Client: The target is phosphoribosylformylglycinamidine synthase from a Chloroflexota bacterium, possibly just one domain: MHRIEVFPKRYLPDTKGLGLVKEVIDLGITAVSDIRVVDIYWLDADLTSDELELICRGLLADPVTQEYQYDRDSRGGDGYHVI

The starting binder is an antibody Fv: VH: QVQLPESGPRLVKPSETLSLTCSVSGESISNKYSTWTWIRQHPGKGLEWIGNINAKGYTNYSPSLKTRLTISIDTSKNQFYLRLNSATAADTAVYYCARRGVGYDYDTGNDLIDIVWGQGTTVTVSS VL: DIVMTQSPLSLPVTPGEPASISCRSSQSEVYSYRDIKVDWYLQKPGQSPQLLIYLTSNRASGVPDRFSGSGSGTYFTLKISRVEAEDVGVYYCMQILYGRGTFGQGTKVEIK

Co-folded model of the target and the binder:
């Protein structure tokens, strides 16, 4: 089981997050100053590092605008991903 | 080559709106990997980042200028614009437009960044 | 908001000798500063700025290999291994984070 995170490069704007902050403000909530969106993919397979890199760069991420990270030291399927 | 001449009135009266145009040639302003930027430099001082806009109209503004600042884009004219309301003498500067492009080298896995600057235009805010 | 602080602000150099300029970000949040990247620009007298280094350590096209950049966290360095007369001008670091940029104050490099 591999866990893959895909997210915008940090020097680029997170346009989904920016849109969500605006919607939160439109609900009357002003305490949220920033939202960052991370896409998470779970792959139930035994994959090599080369195969993971190919899936990330070739399919799951736009390598021009996005970064990815897989199999970070986390405690499995976390309920929280605070950014 | 990409070229970015700046244009607009060189003299602006206090309290009026400073308005500049950047005309882009050599690239479509609709390129999703390009960000269109305004930067200024006060006389004898350093560079100040003003803000940017992408082809979809998403903007980022300097916090110190945000309340007076509008950056807009017109893809049909291949131009983007700066409006700075309520000008004061402190807005006297050389104004640059710039293109920041992002890319990726699939063979090496390296991020690629390129920037092209306009020549700059001097705007004086004076009575 | 973010402040980028350069040191020194004035740097007299002798041709053939090394030079170093530092830049520090005021960004305080731990997760954010691990993502901080800076660009370095040179503005030669009478010219528009030109990109030297992007994303902390990558040399822009056409930039001589005597220029190098490094850094992590909130502290960044531009090095010139052997200064040449054509290297005079004002050097700026710029942080760009989430699409927003911030320039340092500039470092004036001039021949002694």
């Amino acid at each position: 089981m591999h866990r893959i995170e895909v997210f915008p490069k940090r020097y680029l704007p997170d346009t989904k997050g920016l849109g969500l902050v605006k919607e939160v403000i439109d609900l009357g909530i002003t305490a949220v100053s920033d939202i960052r969106v991370v896409d998470i993919y779970w792959l139930d397979a035994d994959l090599t590092s080369d195969e993971l890199e190919l899936i990330c760069r070739g399919l799951l991420a736009d390598p021009v605008t996005q970064e990815y990270q897989y199999d970070r030291d986390s405690r499995g399927g976390d309920g929280y991903h605070v950014i | 080559q990409v070229q970015l001449p700046e244009s607009g009135p060189r003299l602006v009266k206090p309290s009026e709106t400073l308005s500049l145009t950047c005309s882009v040639s050599g690239e479509s302003i609709s390129n999703k990997y390009s960000t269109w930027t305004w930067i200024r430099q006060h006389p004898g001082k350093g560079l100040e980042w003003i803000g940017n806009i992408n082809a979809k109209g998403y903007t980022n503004y300097s916090p110190s200028l945000k309340t007076r600042l509008t950056i807009s884009i017109d893809t049909s004219k291949n131009q983007f614009y700066l409006r700075l309301n309520s000008a004061t003498a402190a807005d006297t500067a050389v104004y640059y437009c710039a293109r920041r492009g992002v890319g990726y080298d699939y063979d090496t896995g390296n991020d690629l960044i390129d920037i092209v600057w306009g020549q700059g235009t001097t705007v004086t805010v004076s009575s | 908001d973010i402040v980028m602080t350069q040191s020194p602000l004035s740097l007299p150099v002798t041709p053939g000798e090394p030079a170093s300029i530092s830049c520090r970000s005021s960004q305080s949040e731990v997760y954010s500063y691990r993502d901080i990247k800076v660009d370095w620009y040179l503005q030669k007298p009478g010219q528009s700025p030109q990109l030297l280094i992007y994303l902390t350590s990558n040399r822009a096209s056409g930039v001589p290999d005597r220029f190098s950049g490094s850094g992590s966290g909130t502290y960044f360095t531009l090095k010139i291994s052997r200064v040449e007369a054509e290297d005079v001008g004002v050097y700026y670091c710029m942080q760009i984070l989430y699409g927003r940029g911030t320039f340092g104050q500039g470092t004036k490099v001039e021949i002694k």

Where does it sit?

Consultant: Mainly on the target loop around K9, R10 and Y11, reaching R36, R57 and the P63–T65 stretch. Numbering runs sequentially along each chain. All structures and binding effects here are computed, not measured, and may be mistaken.

Client: What happens with heavy-chain G109→Y and light-chain S32→R/K37→E/I96→Y?

Consultant: Of these, only I96 has a steady contact, against target Y11. Predicted affinity is higher, and this becomes the working design. The pose shifts: Y109 rests on target R57, R32 pairs with target E5, and E37 with target R10, while Y96 only grazes the loop. Better charge matching may help, but no swap can be credited alone.

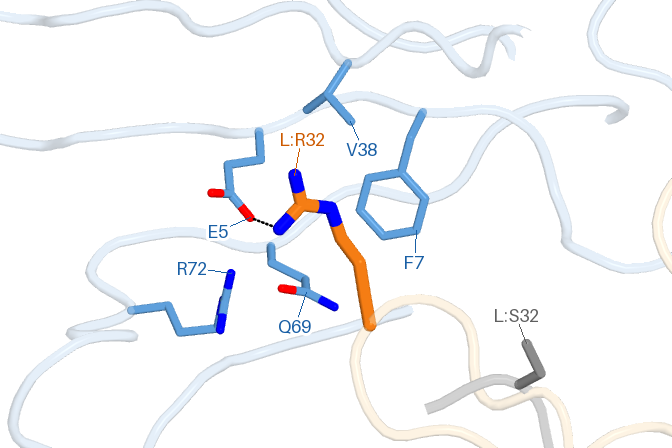
Light-chain S32→R near target E5, F7 and R72, with the old side chain gray, the new one orange and target residues blue. These views use one predicted model apiece and draw its polar contacts as dashes; the text goes by what most predictions agree on, which may be fewer bonds.

Client: And light-chain L97→D?

Consultant: L97, in CDR-L3, lies against target R10. Computed binding is about the same, so leucine stays. The aspartate forms a salt bridge with R10, perhaps offset by lost CDR-L1 contacts.

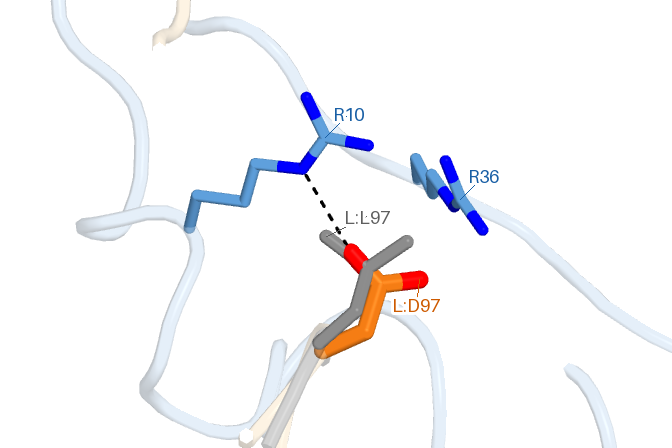
Light-chain L97→D with target R10 and R36.

Client: What about heavy-chain D111→Y with light-chain I36→P/Y96→F?

Consultant: D111 makes a salt bridge to target K9 and a hydrogen bond to Y11; I36 and Y96 brush target R10. Predicted binding is far weaker, and the variant is dropped. No reliable pose emerges. Losing the salt bridge or constraining CDR-L1 with proline could be responsible.

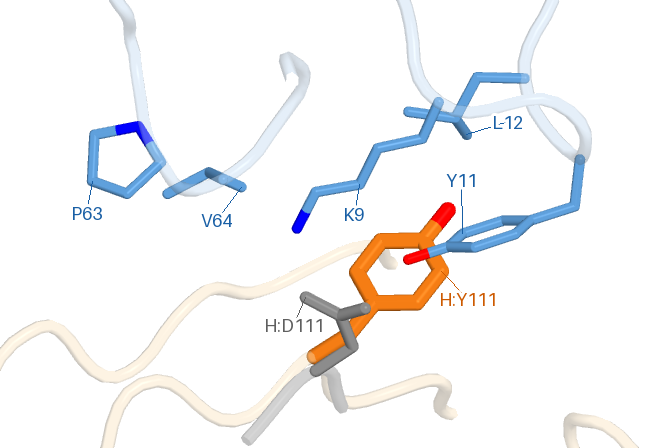
Heavy-chain D111→Y laid onto the earlier pose, near target K9, Y11 and L12.

Client: Heavy-chain Y106→E with light-chain Y31→S/D35→K/Y96→I?

Consultant: Y106 covers target P63, Y31 meets F7, D35 has a backbone hydrogen bond with R10, and Y96 skims R10 and Y11. The variant underperforms in silico and is set aside. I96 packs against Y11, but E106 and S31 lose contact, and K35 puts positive charge beside R10. Lost packing and repulsion are plausible causes.

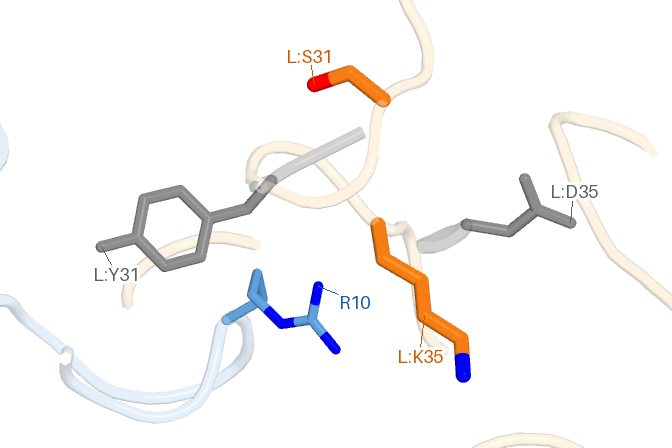
Light-chain Y31→S/D35→K with target R10.

Client: How about heavy-chain N54→D with light-chain L55→K/L97→R/Y98→W?

Consultant: N54 grazes target T15, L55 leans on Y11, L97 on R10, and Y98 on R36, with its backbone bonded to R10. Computed binding goes down, so none is kept. Most contacts persist, but R97 hardly reaches R10. Extra positive charge probably suits this basic loop poorly.

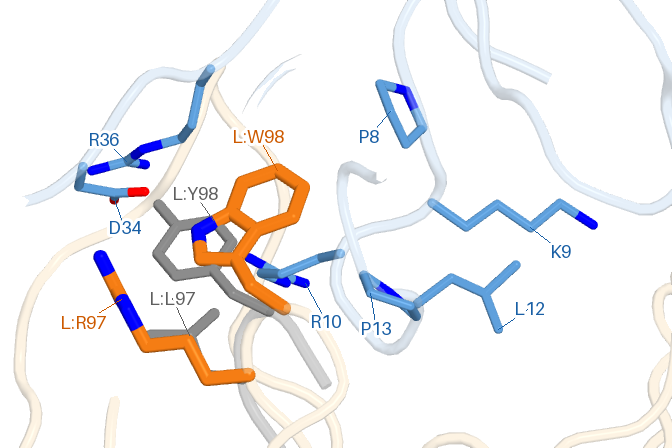
Light-chain L97→R/Y98→W near target R10 and R36.

Client: Light-chain R34→L by itself?

Consultant: R34 pairs with target E67 but also sits against the like-charged R10. Predicted affinity is essentially unchanged, and arginine remains. Leucine packs on target F7 and R10, apparently trading the salt bridge for nonpolar contact and less repulsion.

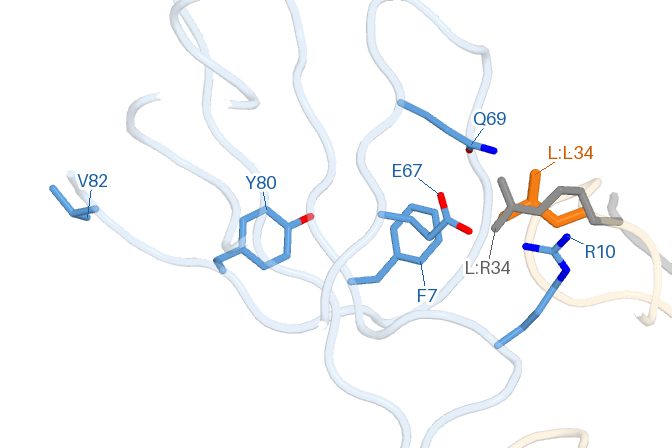
Light-chain R34→L near target F7, R10 and E67.

Client: And heavy-chain N60→L?

Consultant: N60, in CDR-H2, is only just in reach of target P13 and L18. The swap is expected to enhance affinity and joins the working design. Leucine settles against P13, likely suiting that nonpolar patch better than a polar amide does.

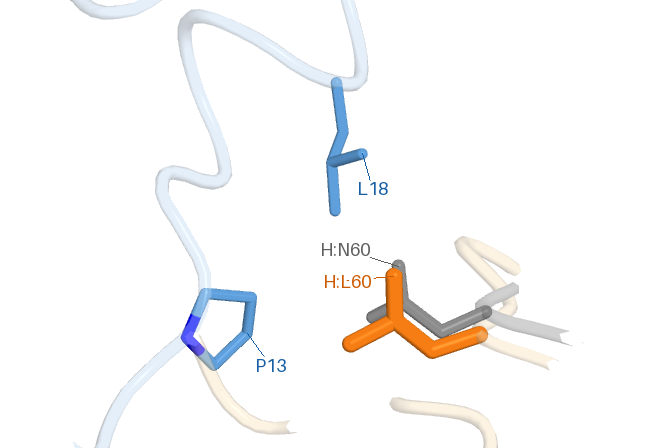
Heavy-chain N60→L with target P13 and L18.

Client: What of heavy-chain R100→I with light-chain Y33→L/L97→D?

Consultant: R100 grazes target Y11, Y33 has no steady partner, and L97 lies on target R10. Predicted binding is stronger, and all three carry forward. In a shifted pose, I100 packs against Y11, L33 meets target F7 and makes backbone hydrogen bonds with Q69 and R72, and D97 pairs with target R36. Since L97→D alone was neutral, the new nonpolar packing may matter more.

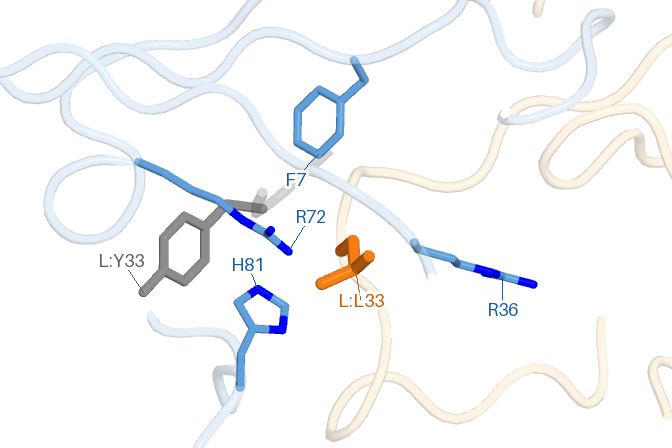
Light-chain Y33→L near target F7 and R72.

Client: Heavy-chain I100→E with light-chain Y96→G/Y98→D?

Consultant: I100 and Y96 both press on target Y11, Y96 also on R10, and Y98 spans target D14 and R36. Computed binding goes down sharply, and the variant is discarded. E100 and G96 leave Y11, while D98 gains a salt bridge to R36 but approaches target D34. Uncovering Y11 is a likely cost.

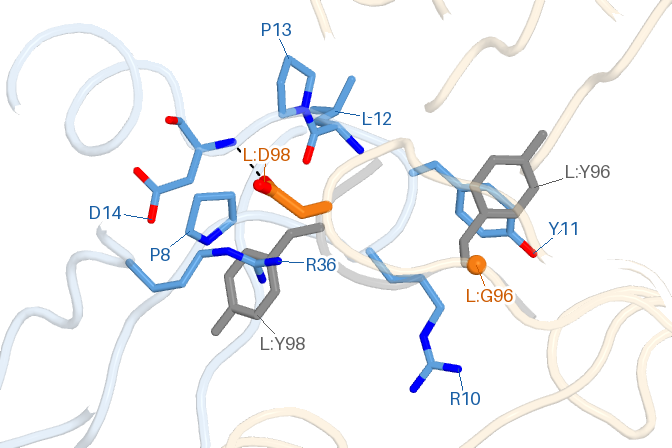
Light-chain Y96→G/Y98→D near target R10, Y11, D14 and R36.

Client: What does light-chain Y96→E do alone?

Consultant: It replaces the ring lying against target R10 and Y11. Predicted affinity is much lower, so tyrosine stays. Glutamate keeps both contacts and even hydrogen-bonds to the Y11 backbone, though some contacts elsewhere disappear. It may be costly to bury another carboxylate near light-chain E37, D39 and D97.

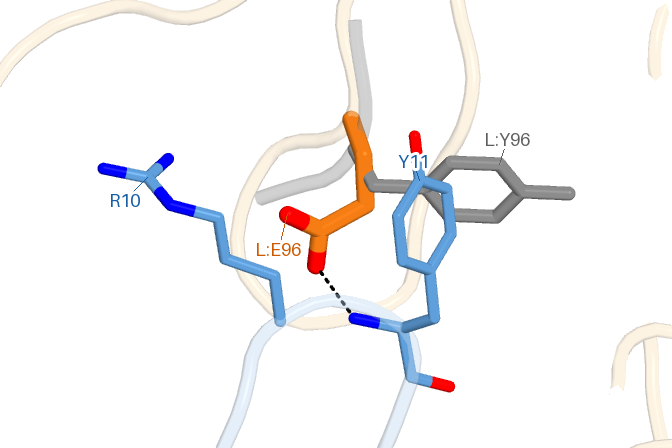
Light-chain Y96→E with target R10 and Y11.

Client: Heavy-chain L60→M/G103→V/Y109→T with light-chain L33→A?

Consultant: L60 covers target P13 and L18, G103 has a backbone hydrogen bond with K9, Y109 packs and hydrogen-bonds with R57, and L33 meets F7. Together the swaps are expected to reduce affinity and are not adopted. Methionine preserves its contacts, but V103 loses K9, T109 scarcely reaches R57, and A33 leaves F7. Those losses probably add up.

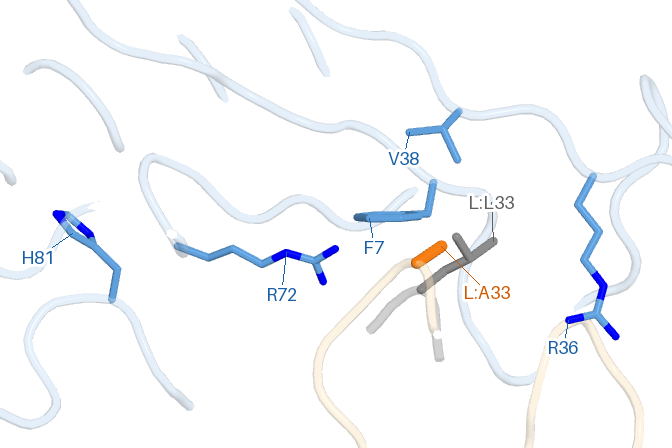
Light-chain L33→A near target F7 and R72.

Client: And heavy-chain V102→M/Y109→W with light-chain Y96→W?

Consultant: V102 nestles among target K9, Y11 and L12; Y109 lies on R57, and Y96 on R10 and Y11. The variant performs about equally in silico, leaving the working design as it is. Each replacement packs on the same partners, though the hydrogen bond to R57 goes. Extra bulk seems tolerated but unrewarded.

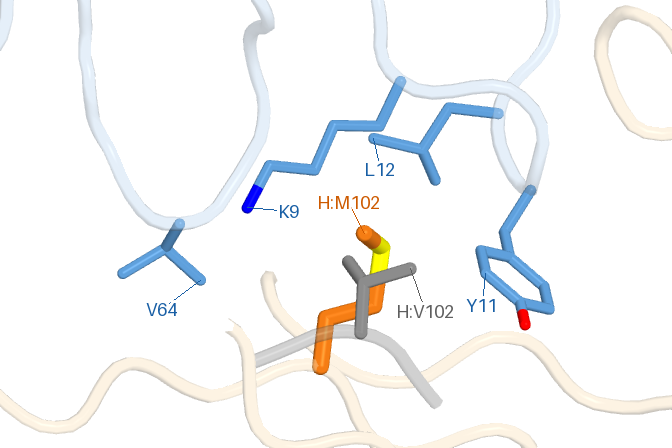
Heavy-chain V102→M among target K9, Y11 and L12.

Client: What about heavy-chain T35→F/N54→V with light-chain R32→H/R34→L?

Consultant: T35 and N54 only skim the target loop; R32 now pairs with target D78, and R34 with E67. Predicted binding is weaker, so these are left out. F35 gains target Y11 and L12 and V54 gains P13, but both salt bridges vanish and heavy-chain I100 loses Y11. R34→L was neutral earlier, so losing R32 or crowding Y11 may matter more.

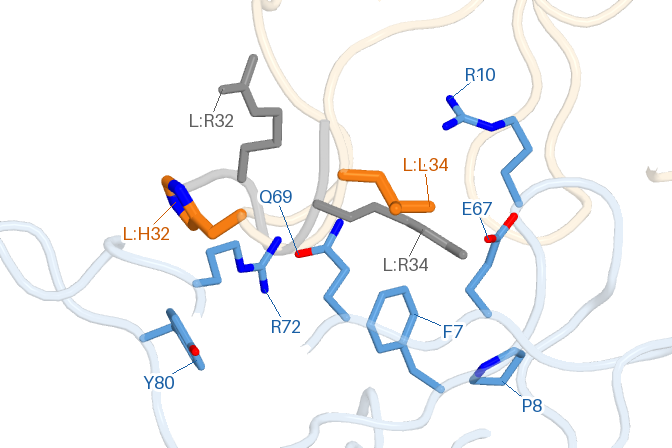
Light-chain R32→H/R34→L near target F7, R10, E67 and R72.

Client: Light-chain Y31→S on its own?

Consultant: In the current pose, Y31 only brushes target H81. Computed binding holds level, and the swap is not taken up. Serine hydrogen-bonds to target R36, so the ring appears dispensable here.

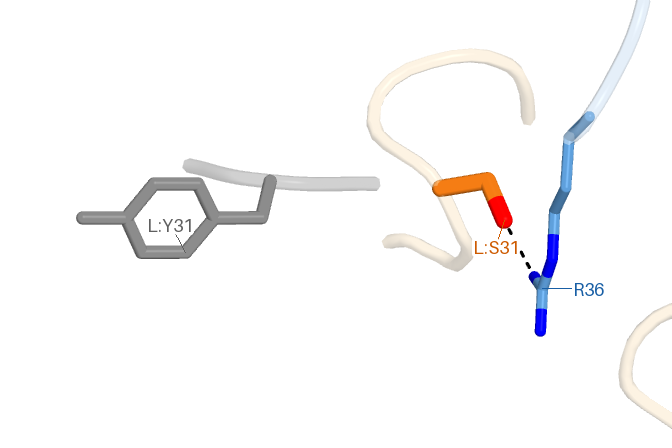
Light-chain Y31→S with target R36.

Client: Heavy-chain A55→V?

Consultant: A55, in CDR-H2, has no steady target contact. Predicted affinity stays about the same, and alanine is retained. Valine finds no partner either, which likely explains it.

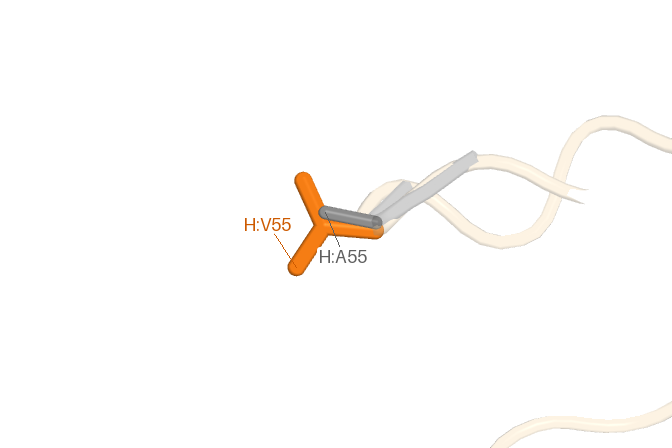
Heavy-chain A55→V, with no target residue close enough to draw.

Client: How about heavy-chain G103→R with light-chain Y98→R/G99→S?

Consultant: Their backbones hydrogen-bond to the target loop: G103 with K9, Y98 with R10, and G99 with R10 and L12. Y98 also packs against target D14 and R36. The variant underperforms in silico and is not kept. R98 pairs with target D14 and D34, though near the like-charged R36, while the bonds to K9 and L12 are lost. Side chains at the glycines may disturb the backbone fit.

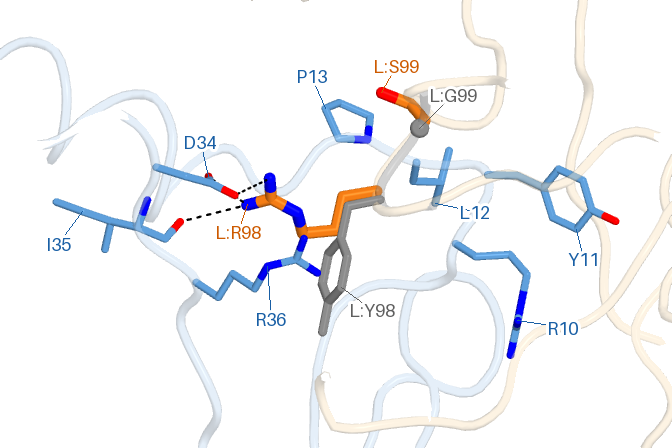
Light-chain Y98→R/G99→S near target R10, L12, D34 and R36.

Client: And heavy-chain Y58→F/V102→L with light-chain Y98→R?

Consultant: Y58 rests on target T15 and L18, V102 on K9, Y11 and L12, and Y98 on D14 and R36. Predicted binding is comparable, so the working design stands. F58 adds P13, L102 loses K9, and R98 pairs with target D34 while keeping its backbone bond. Arginine's tolerance here points toward the glycine swaps as the previous variant's problem, without isolating either.

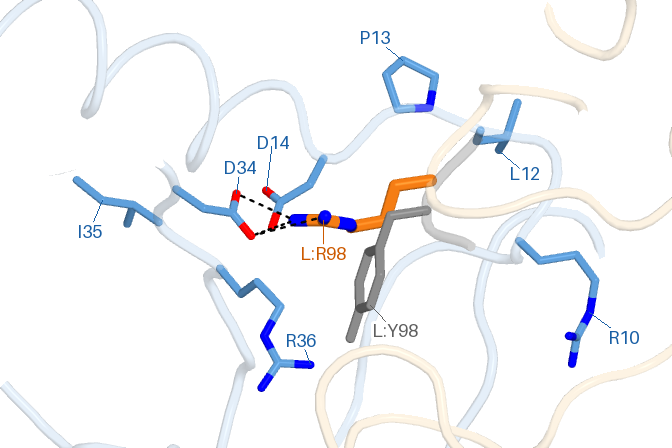
Light-chain Y98→R near target R10, D34 and R36.

Client: Which design comes out best overall?

Consultant: The one carrying heavy-chain N60→L/R100→I/G109→Y and light-chain S32→R/Y33→L/K37→E/I96→Y/L97→D. Its predicted affinity is far higher than the start's, with moderate confidence in the modelled interface. Its sequence is: VH: QVQLPESGPRLVKPSETLSLTCSVSGESISNKYSTWTWIRQHPGKGLEWIGNINAKGYTLYSPSLKTRLTISIDTSKNQFYLRLNSATAADTAVYYCARIGVGYDYDTYNDLIDIVWGQGTTVTVSS VL: DIVMTQSPLSLPVTPGEPASISCRSSQSEVYRLRDIEVDWYLQKPGQSPQLLIYLTSNRASGVPDRFSGSGSGTYFTLKISRVEAEDVGVYYCMQYDYGRGTFGQGTKVEIK

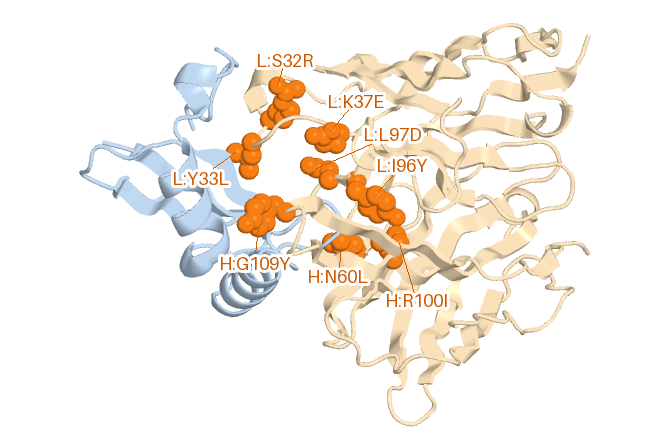
The final complex, with the target pale blue, the binder pale orange and side chains that differ from the start as orange spheres.

Client: So what does this target want from a binder?

Consultant: The predictions favor enclosing target Y11 with nonpolar or aromatic side chains, at heavy-chain 100, 102 and 113 and light-chain 55 and 96. They favor leucine at heavy-chain 60 for target P13, the clearest single gain. Evidence from combined swaps supports leucine at light-chain 33 for target F7, and aromatics at heavy-chain 106 and 109 for target P63 and R57.

The favored charges complement their neighbors: heavy-chain D111 by target K9, light-chain E37 by R10, light-chain D97 by R36, and light-chain R32 by D78. Glycines at heavy-chain 103 and light-chain 99 seem worth keeping for their backbone bonds to the loop.

Above all, the predictions argue against glutamate at light-chain 96, and more tentatively against adding positive charge beside target R10 or shrinking the side chains that pack. A new salt bridge or hydrogen bond does not by itself ensure stronger predicted binding.